Side-chain replacements in a minibinder against a RelE/ParE family toxin

The starting design is a 63-residue minibinder that lays a three-stranded sheet against the helices of its target, a type II toxin-antitoxin system RelE/ParE family toxin from an unclassified Rhizobium. All structures and binding outcomes here are predictions, not measurements.

Target sequence: MAEFVVVISDRAKADIAEIVSYLVPRAGRQIAHTYVDEIIDYCLGFSLFPNRGTVVGTKHNMRAVGFNRQATIVFRVGRGQVTILRIFHRGRNIELDEI

Starting binder sequence: EEIEIEIKKRKNYLIIYINFRGQYMFYFAPKGKDLKKIEELARLAKEKKDPKIVEELIKLLNQ

Computed backbone of the complex, before any changes:
Amino acid sequence: MAEFVVVISDRAKADIAEIVSYLVPRAGRQIAHTYVDEIIDYCLGFSLFPNRGTVVGTKHNMRAVGFNRQATIVFRVGRGQVTILRIFHRGRNIELDEI
Amino acid sequence: EEIEIEIKKRKNYLIIYINFRGQYMFYFAPKGKDLKKIEELARLAKEKKDPKIVEELIKLLNQ
Repeated sequence: MAEFVVVISDRAKADIAEIVSYLVPRAGRQIAHTYVDEIIDYCLGFSLFPNRGTVVGTKHNMRAVGFNRQATIVFRVGRGQVTILRIFHRGRNIELDEI
Repeated sequence: EEIEIEIKKRKNYLIIYINFRGQYMFYFAPKGKDLKKIEELARLAKEKKDPKIVEELIKLLNQ
């Protein structure tokens, strides 16, 4: 029972698409895709160590963790599954009680 | 008219970036999906840059 299934929610996928849309004209496609690739690879590591970061919001199974001081990943830890709920790019203010 | 598709293959999953009709889309295909079928269709869509094939790919990715 050492591994959790990591699921990326539809909202988190939309967050990623927004990040790509922001980064491509500013840094180029290669850099934008590499950045997102690294975020996704990091999220997939939650399969082994899901209880990272800080508990957030009003629900005790929701957590947030930073990645490279550039992104904040909000996720939920459930029975055998980690769900990536949101991915915020640098400088976003996060109101988590509405998730 | 502008169609850009990037496919990133990992051991147990695929990441697919699509720019289609001015819209950026991101897809993650995990273990449990038919990754071989998805990769074949994605590479065909990238090669042909045919809107109909891209729409078929998006439909498959949303299943």

The binder's first strand is polar: Glu4, Lys8 and Arg10 form salt bridges with the target's Arg29, Asp37 and Asp41, and Glu6 rests against its His33. The other two strands carry Tyr13, Ile15, Tyr17, Tyr24, Phe26 and Phe28, which cover a largely hydrophobic target surface including Ile16, Val20, Val36, Ile40 and Leu44. Each variant is made from, and compared with, the baseline, meaning the best design up to that point.

E6Q+R10N+Y24Q replaces the glutamate against the target's His33, the arginine paired with its Asp41, and a tyrosine covering its Val20, Ser21 and Val24. The prediction is essentially unchanged, and the baseline stays. Both glutamines keep their predecessors' contacts. Asn10 has no stable partner, but a new salt bridge from binder Glu2 to target Arg29 may compensate.

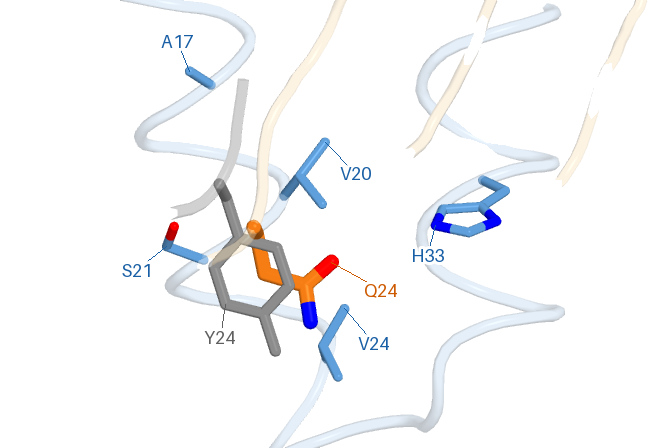
Y24Q beside target Val20, Ser21 and Val24, with the old side chain gray, the new one orange and target residues blue. Dashes in these pictures mark polar contacts in a single prediction; the text goes by what most predictions agree on, which may be fewer bonds.

I15N replaces a second-strand isoleucine that touches the target's Ile40. The modelled interface improves greatly, and the variant becomes the baseline. Asn15 hydrogen-bonds to target Asp37, while binder Tyr13 takes up contact with Ile40. The position probably benefits from a donor for the nearby carboxylate, which isoleucine cannot supply.

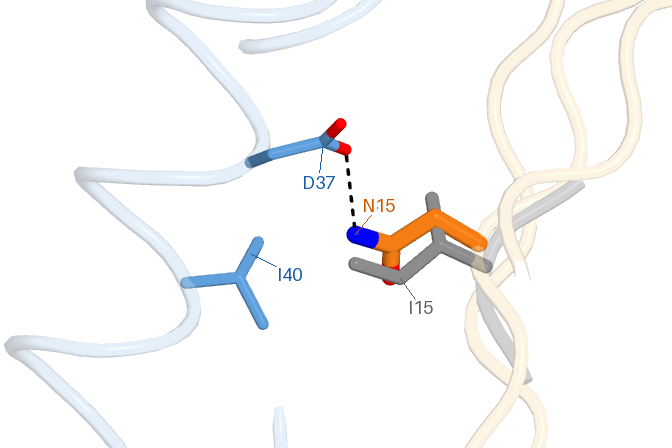
I15N with target Asp37 and Ile40.

K8S+N15I changes two residues that meet the target's Asp37, a lysine lying against it and the hydrogen-bonded asparagine. This variant comes out behind in the prediction and is dropped. Ser8 hydrogen-bonds to Asp37, and Ile15 touches Asp37 and Ile40. A bond from position 8 seems not to substitute for one from position 15, although either replacement could contribute to the decline.

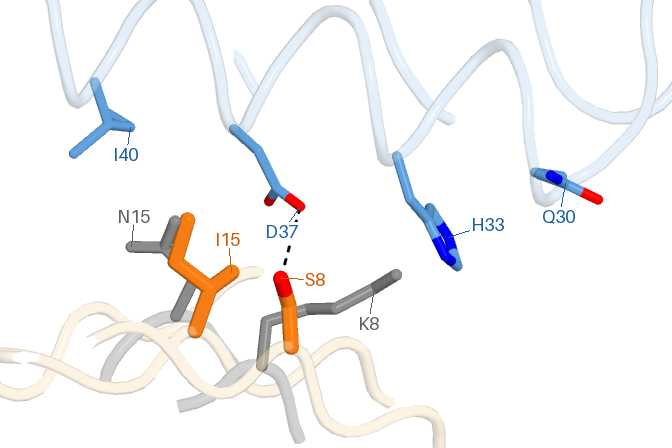
K8S+N15I with target His33, Asp37 and Ile40.

E6D+N19Y+Y27W shortens the acid next to the target's His33 and enlarges two residues that lack steady target contacts. The predicted effect is positive, and all three replacements carry forward. Asp6 adds a hydrogen bond to His33, Tyr19 grazes target Arg29, and Trp27 makes no lasting contact. Binder Glu4 loses its salt bridge to Arg29. The shorter acid may suit the histidine better, but its contribution is not isolated.

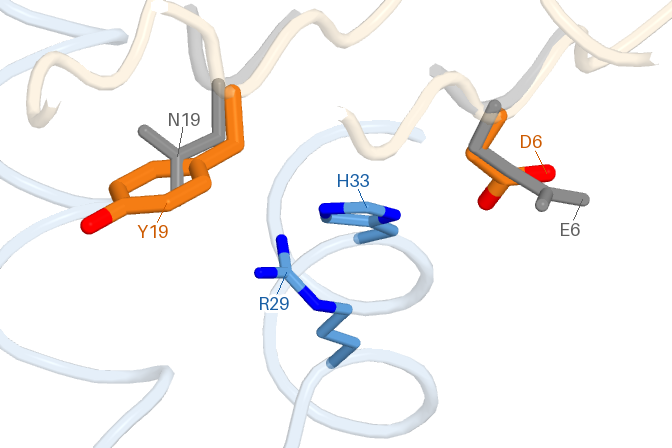
E6D+N19Y with target Arg29 and His33.

K36E+R43K alters two residues in the binder's first helix, neither in regular contact with the target. The variant performs about the same in silico and is not adopted. The new side chains also stay clear of the target, which likely explains why even a charge reversal is tolerated.

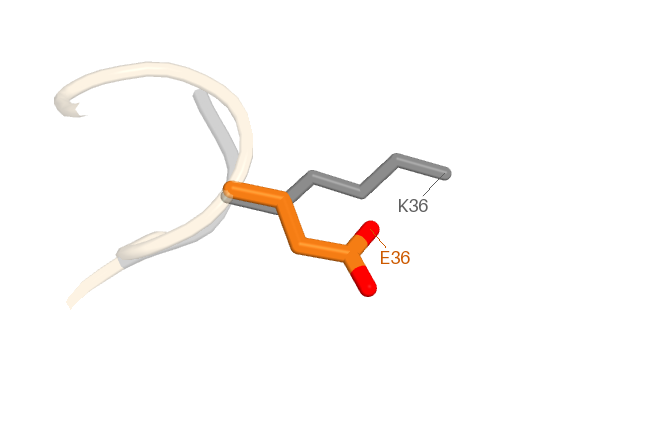
K36E, with no target residue close enough to be drawn.

F26D replaces the third-strand phenylalanine that sits among the target's Lys13, Ile16, Val36 and Ile40. The modelled interface deteriorates sharply, so the baseline is retained. No reliable binding arrangement emerges. Aspartate removes the ring and puts a charge against mostly nonpolar surface, where shedding its water is probably costly.

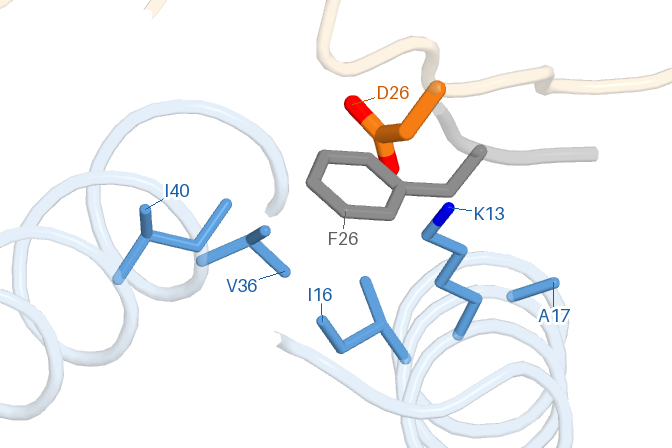
F26D with target Lys13, Ile16, Val36 and Ile40.

K31R+E40K changes a loop lysine and a helix glutamate, neither of which steadily touches the target. The variant underperforms by a wide margin in silico and is discarded. Arg31 reaches the target's Val6 backbone and Leu44, while Lys40 remains unengaged. The binder shifts, and its Asp6 and Tyr17 lose hydrogen bonds to target His33. The arginine may favor a poorer placement, though the charge reversal cannot be excluded as a cause.

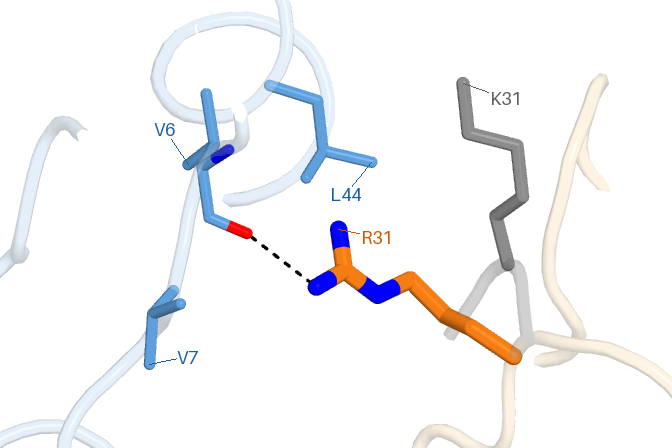
K31R with target Val6, Val7 and Leu44.

Y24P+P30A replaces the tyrosine over the target's Val20, Ser21 and Val24, along with a loop proline that has no stable contact. The predicted effect is strongly negative, and neither replacement is kept. The binder's position becomes uncertain. Proline lacks a backbone amide hydrogen and may disrupt the third strand, while removing Pro30 could loosen the following loop.

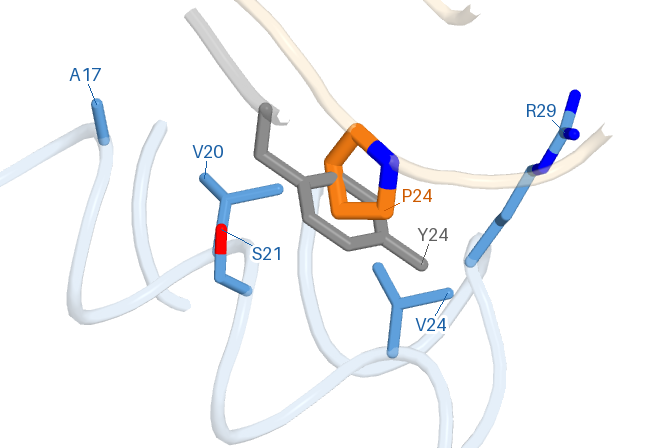
Y24P with target Val20, Ser21 and Val24.

N15W+Y24I replaces the asparagine bonded to the target's Asp37 and the tyrosine covering its Val20, Ser21 and Val24. The pair comes out ahead in the prediction and forms the new baseline. Trp15 keeps the Asp37 hydrogen bond and also covers target Ile40 and Leu44, while Ile24 retains Val20 and Ser21. Binder Tyr13 trades its bond to target Asp41 for one to the Val6 backbone. Tryptophan plausibly helps by combining a donor with a broad nonpolar face, although strand-favoring isoleucine may share the credit.

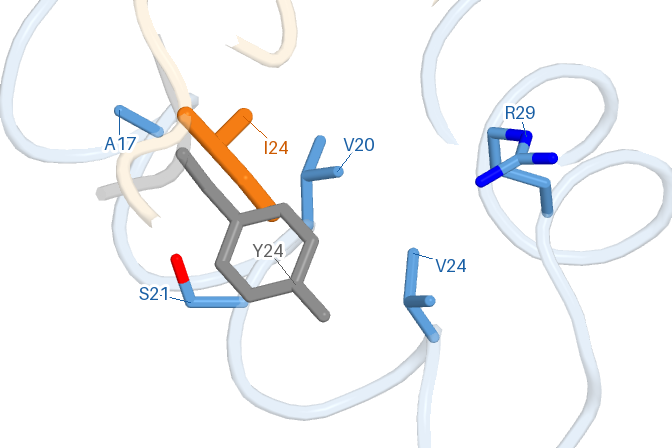
Y24I with target Val20, Ser21 and Val24.

A29I enlarges a third-strand alanine with no steady target contact. The variant falls far behind in the prediction, leaving the baseline in place. Ile29 does not engage the target either, yet the binder moves: its Trp15 leaves target Leu44 and its Tyr17 leaves Val36. The added bulk may act indirectly, by disturbing the binder's own packing.

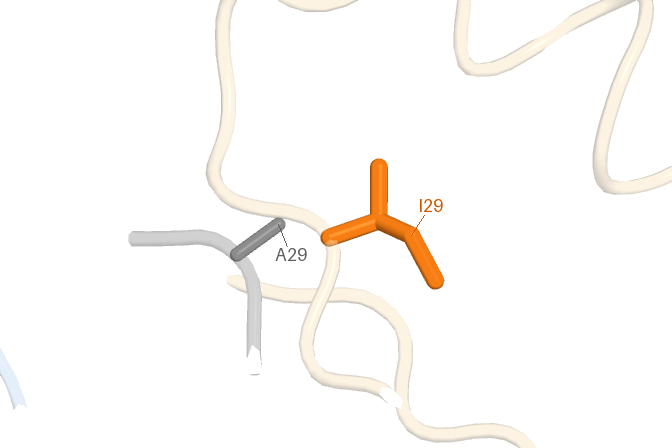
A29I, with no target residue near enough to be shown.

E1Q+W15N+K31R changes the unengaged first residue, the tryptophan spanning the target's Asp37, Ile40 and Leu44, and Lys31, which now touches target Val5. The modelled interface deteriorates markedly, and the variant is set aside. Gln1 has no partner, Asn15 keeps only the Asp37 bond, and Arg31 again reaches the target's Val6 backbone and Leu44. The binder shifts and its Asp6 loses the bond to target His33. Reduced nonpolar coverage and the displacement may both matter.

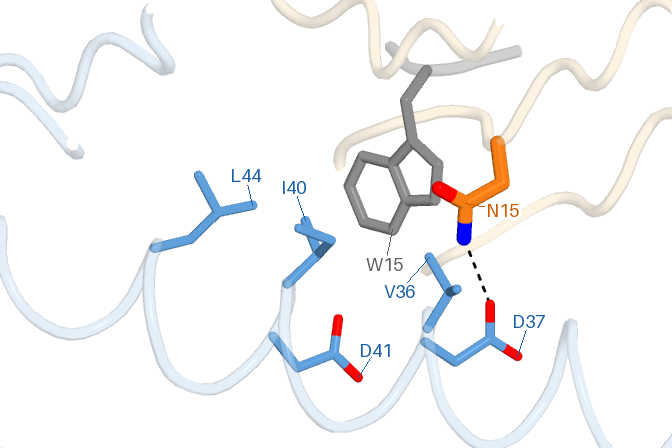
W15N with target Asp37, Ile40 and Leu44.

W15N+K31R replaces the same tryptophan and the lysine on target Val5, but leaves Glu1 intact. The predicted effect is again strongly negative, and the baseline holds. Asn15 and Arg31 make the same contacts as before, with another shift and the same loss at target His33. E1Q is therefore not needed for the decline, but the other two replacements remain unseparated.

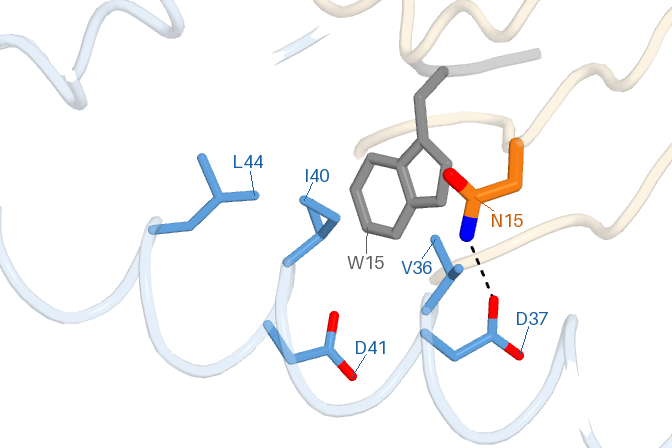
W15N with target Val36, Asp37, Ile40, Asp41 and Leu44.

K8R+F26Y+F28M alters the lysine paired with the target's Asp37 and two phenylalanines. Phe26 touches target Lys13, Ile16 and Ile40, and Phe28 touches Val7, Ile8, Ile40 and Leu44. The variant underperforms heavily in silico and is not kept. It has no dependable docking position. A hydroxyl in nonpolar surroundings or flexible methionine in place of a flat ring could be responsible, as could the bulkier arginine.

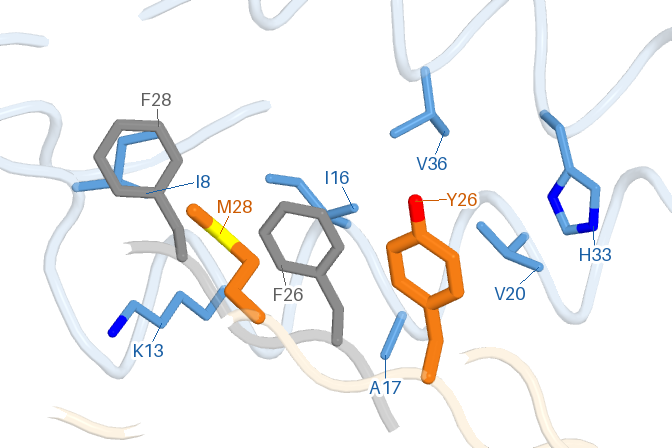
F26Y+F28M with target Ile8, Lys13, Ile16 and Val36.

W15Y+Y17Q+F26Y changes three central aromatics. Trp15 and Tyr17 both hydrogen-bond to the target's Asp37, Tyr17 also covers its Val20, His33 and Val36, and Phe26 meets its Lys13, Ile16 and Ile40. The design comes out far behind in the prediction and is dropped. Its placement is too uncertain to assign contacts. Less aromatic surface is a likely cause, and F26Y, shared with the previous variant, is suspect but untested alone.

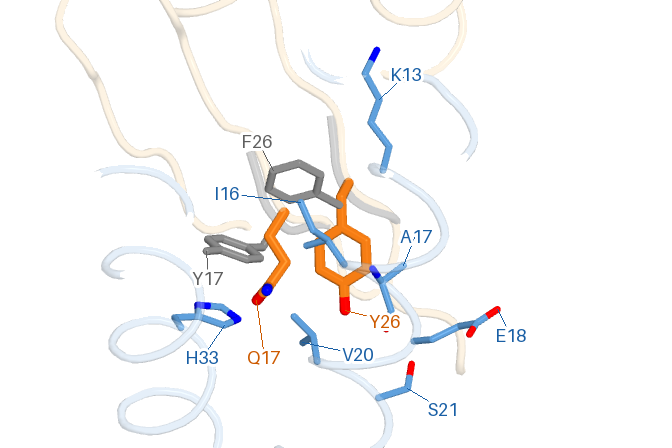
Y17Q+F26Y with target Lys13, Ile16, Val20 and His33.

A29I+K31R combines replacements at the non-contacting alanine and the lysine on target Val5. The predicted effect is negative, and the baseline stands. Neither new residue holds a target contact, the binder shifts, and its Tyr13 leaves target Val6. The decline is smaller than for A29I alone, a difference the contacts do not explain.

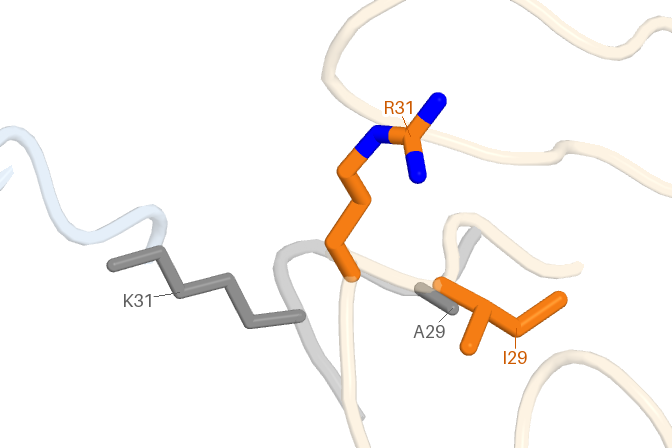
A29I+K31R, with no target residue close enough to be drawn.

N12K puts a positive charge on a loop asparagine that has no regular target partner. The modelled interface deteriorates severely, and the replacement is not adopted. Lys12 forms no steady contact either, so the contacts offer no explanation. Asparagine may support the turn between the first two strands.

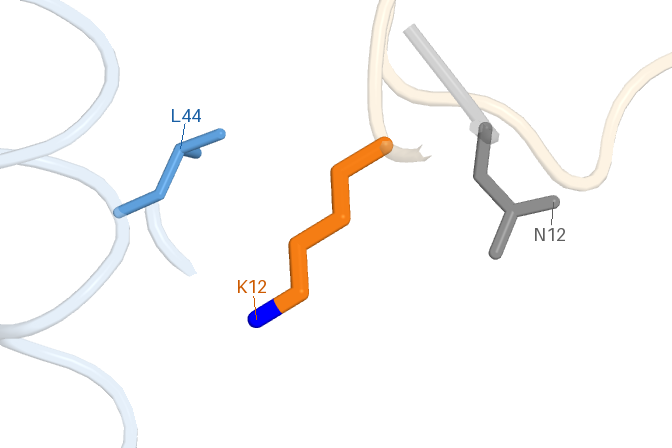
N12K with target Leu44.

The best design overall comes from the N15W+Y24I variant and differs from the start by E6D+I15W+N19Y+Y24I+Y27W. It far outperforms the starting design in silico, with a confidently predicted interface in which Tyr19 now lies against the target's Val24, Arg29 and His33.

Final binder sequence: EEIEIDIKKRKNYLWIYIYFRGQIMFWFAPKGKDLKKIEELARLAKEKKDPKIVEELIKLLNQ

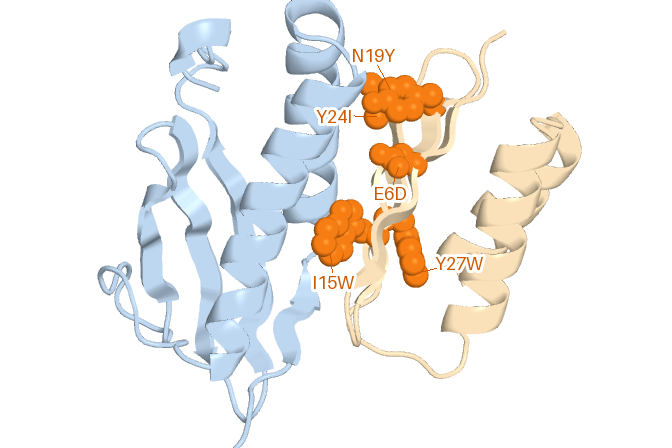
The whole final complex, with the target pale blue, the binder pale orange and side chains that differ from the start as orange spheres.

The predictions favor an aromatic sheet face with polar groups aimed at the target's Asp37 and His33. Binder position 15 does best with a donor for Asp37, particularly tryptophan, which also covers Ile40 and Leu44. Phe26 and Phe28 supply nonpolar rings for the surface around target Ile8, Ile16 and Ile40, and Tyr17 combines packing with another bond to Asp37. In the best design, binder Asp6 and Tyr19 hydrogen-bond to His33, while Lys8 and Arg10 pair with target Asp37 and Asp41. Position 24 is more permissive, accommodating tyrosine, glutamine or isoleucine in the combinations tried.

The predictions argue against aspartate at binder position 26, isoleucine at 29 and lysine at 12, the last two despite making no steady target contact. Proline at 24, tyrosine at 26 and arginine at 31 also look unfavorable, though each appears only alongside other replacements.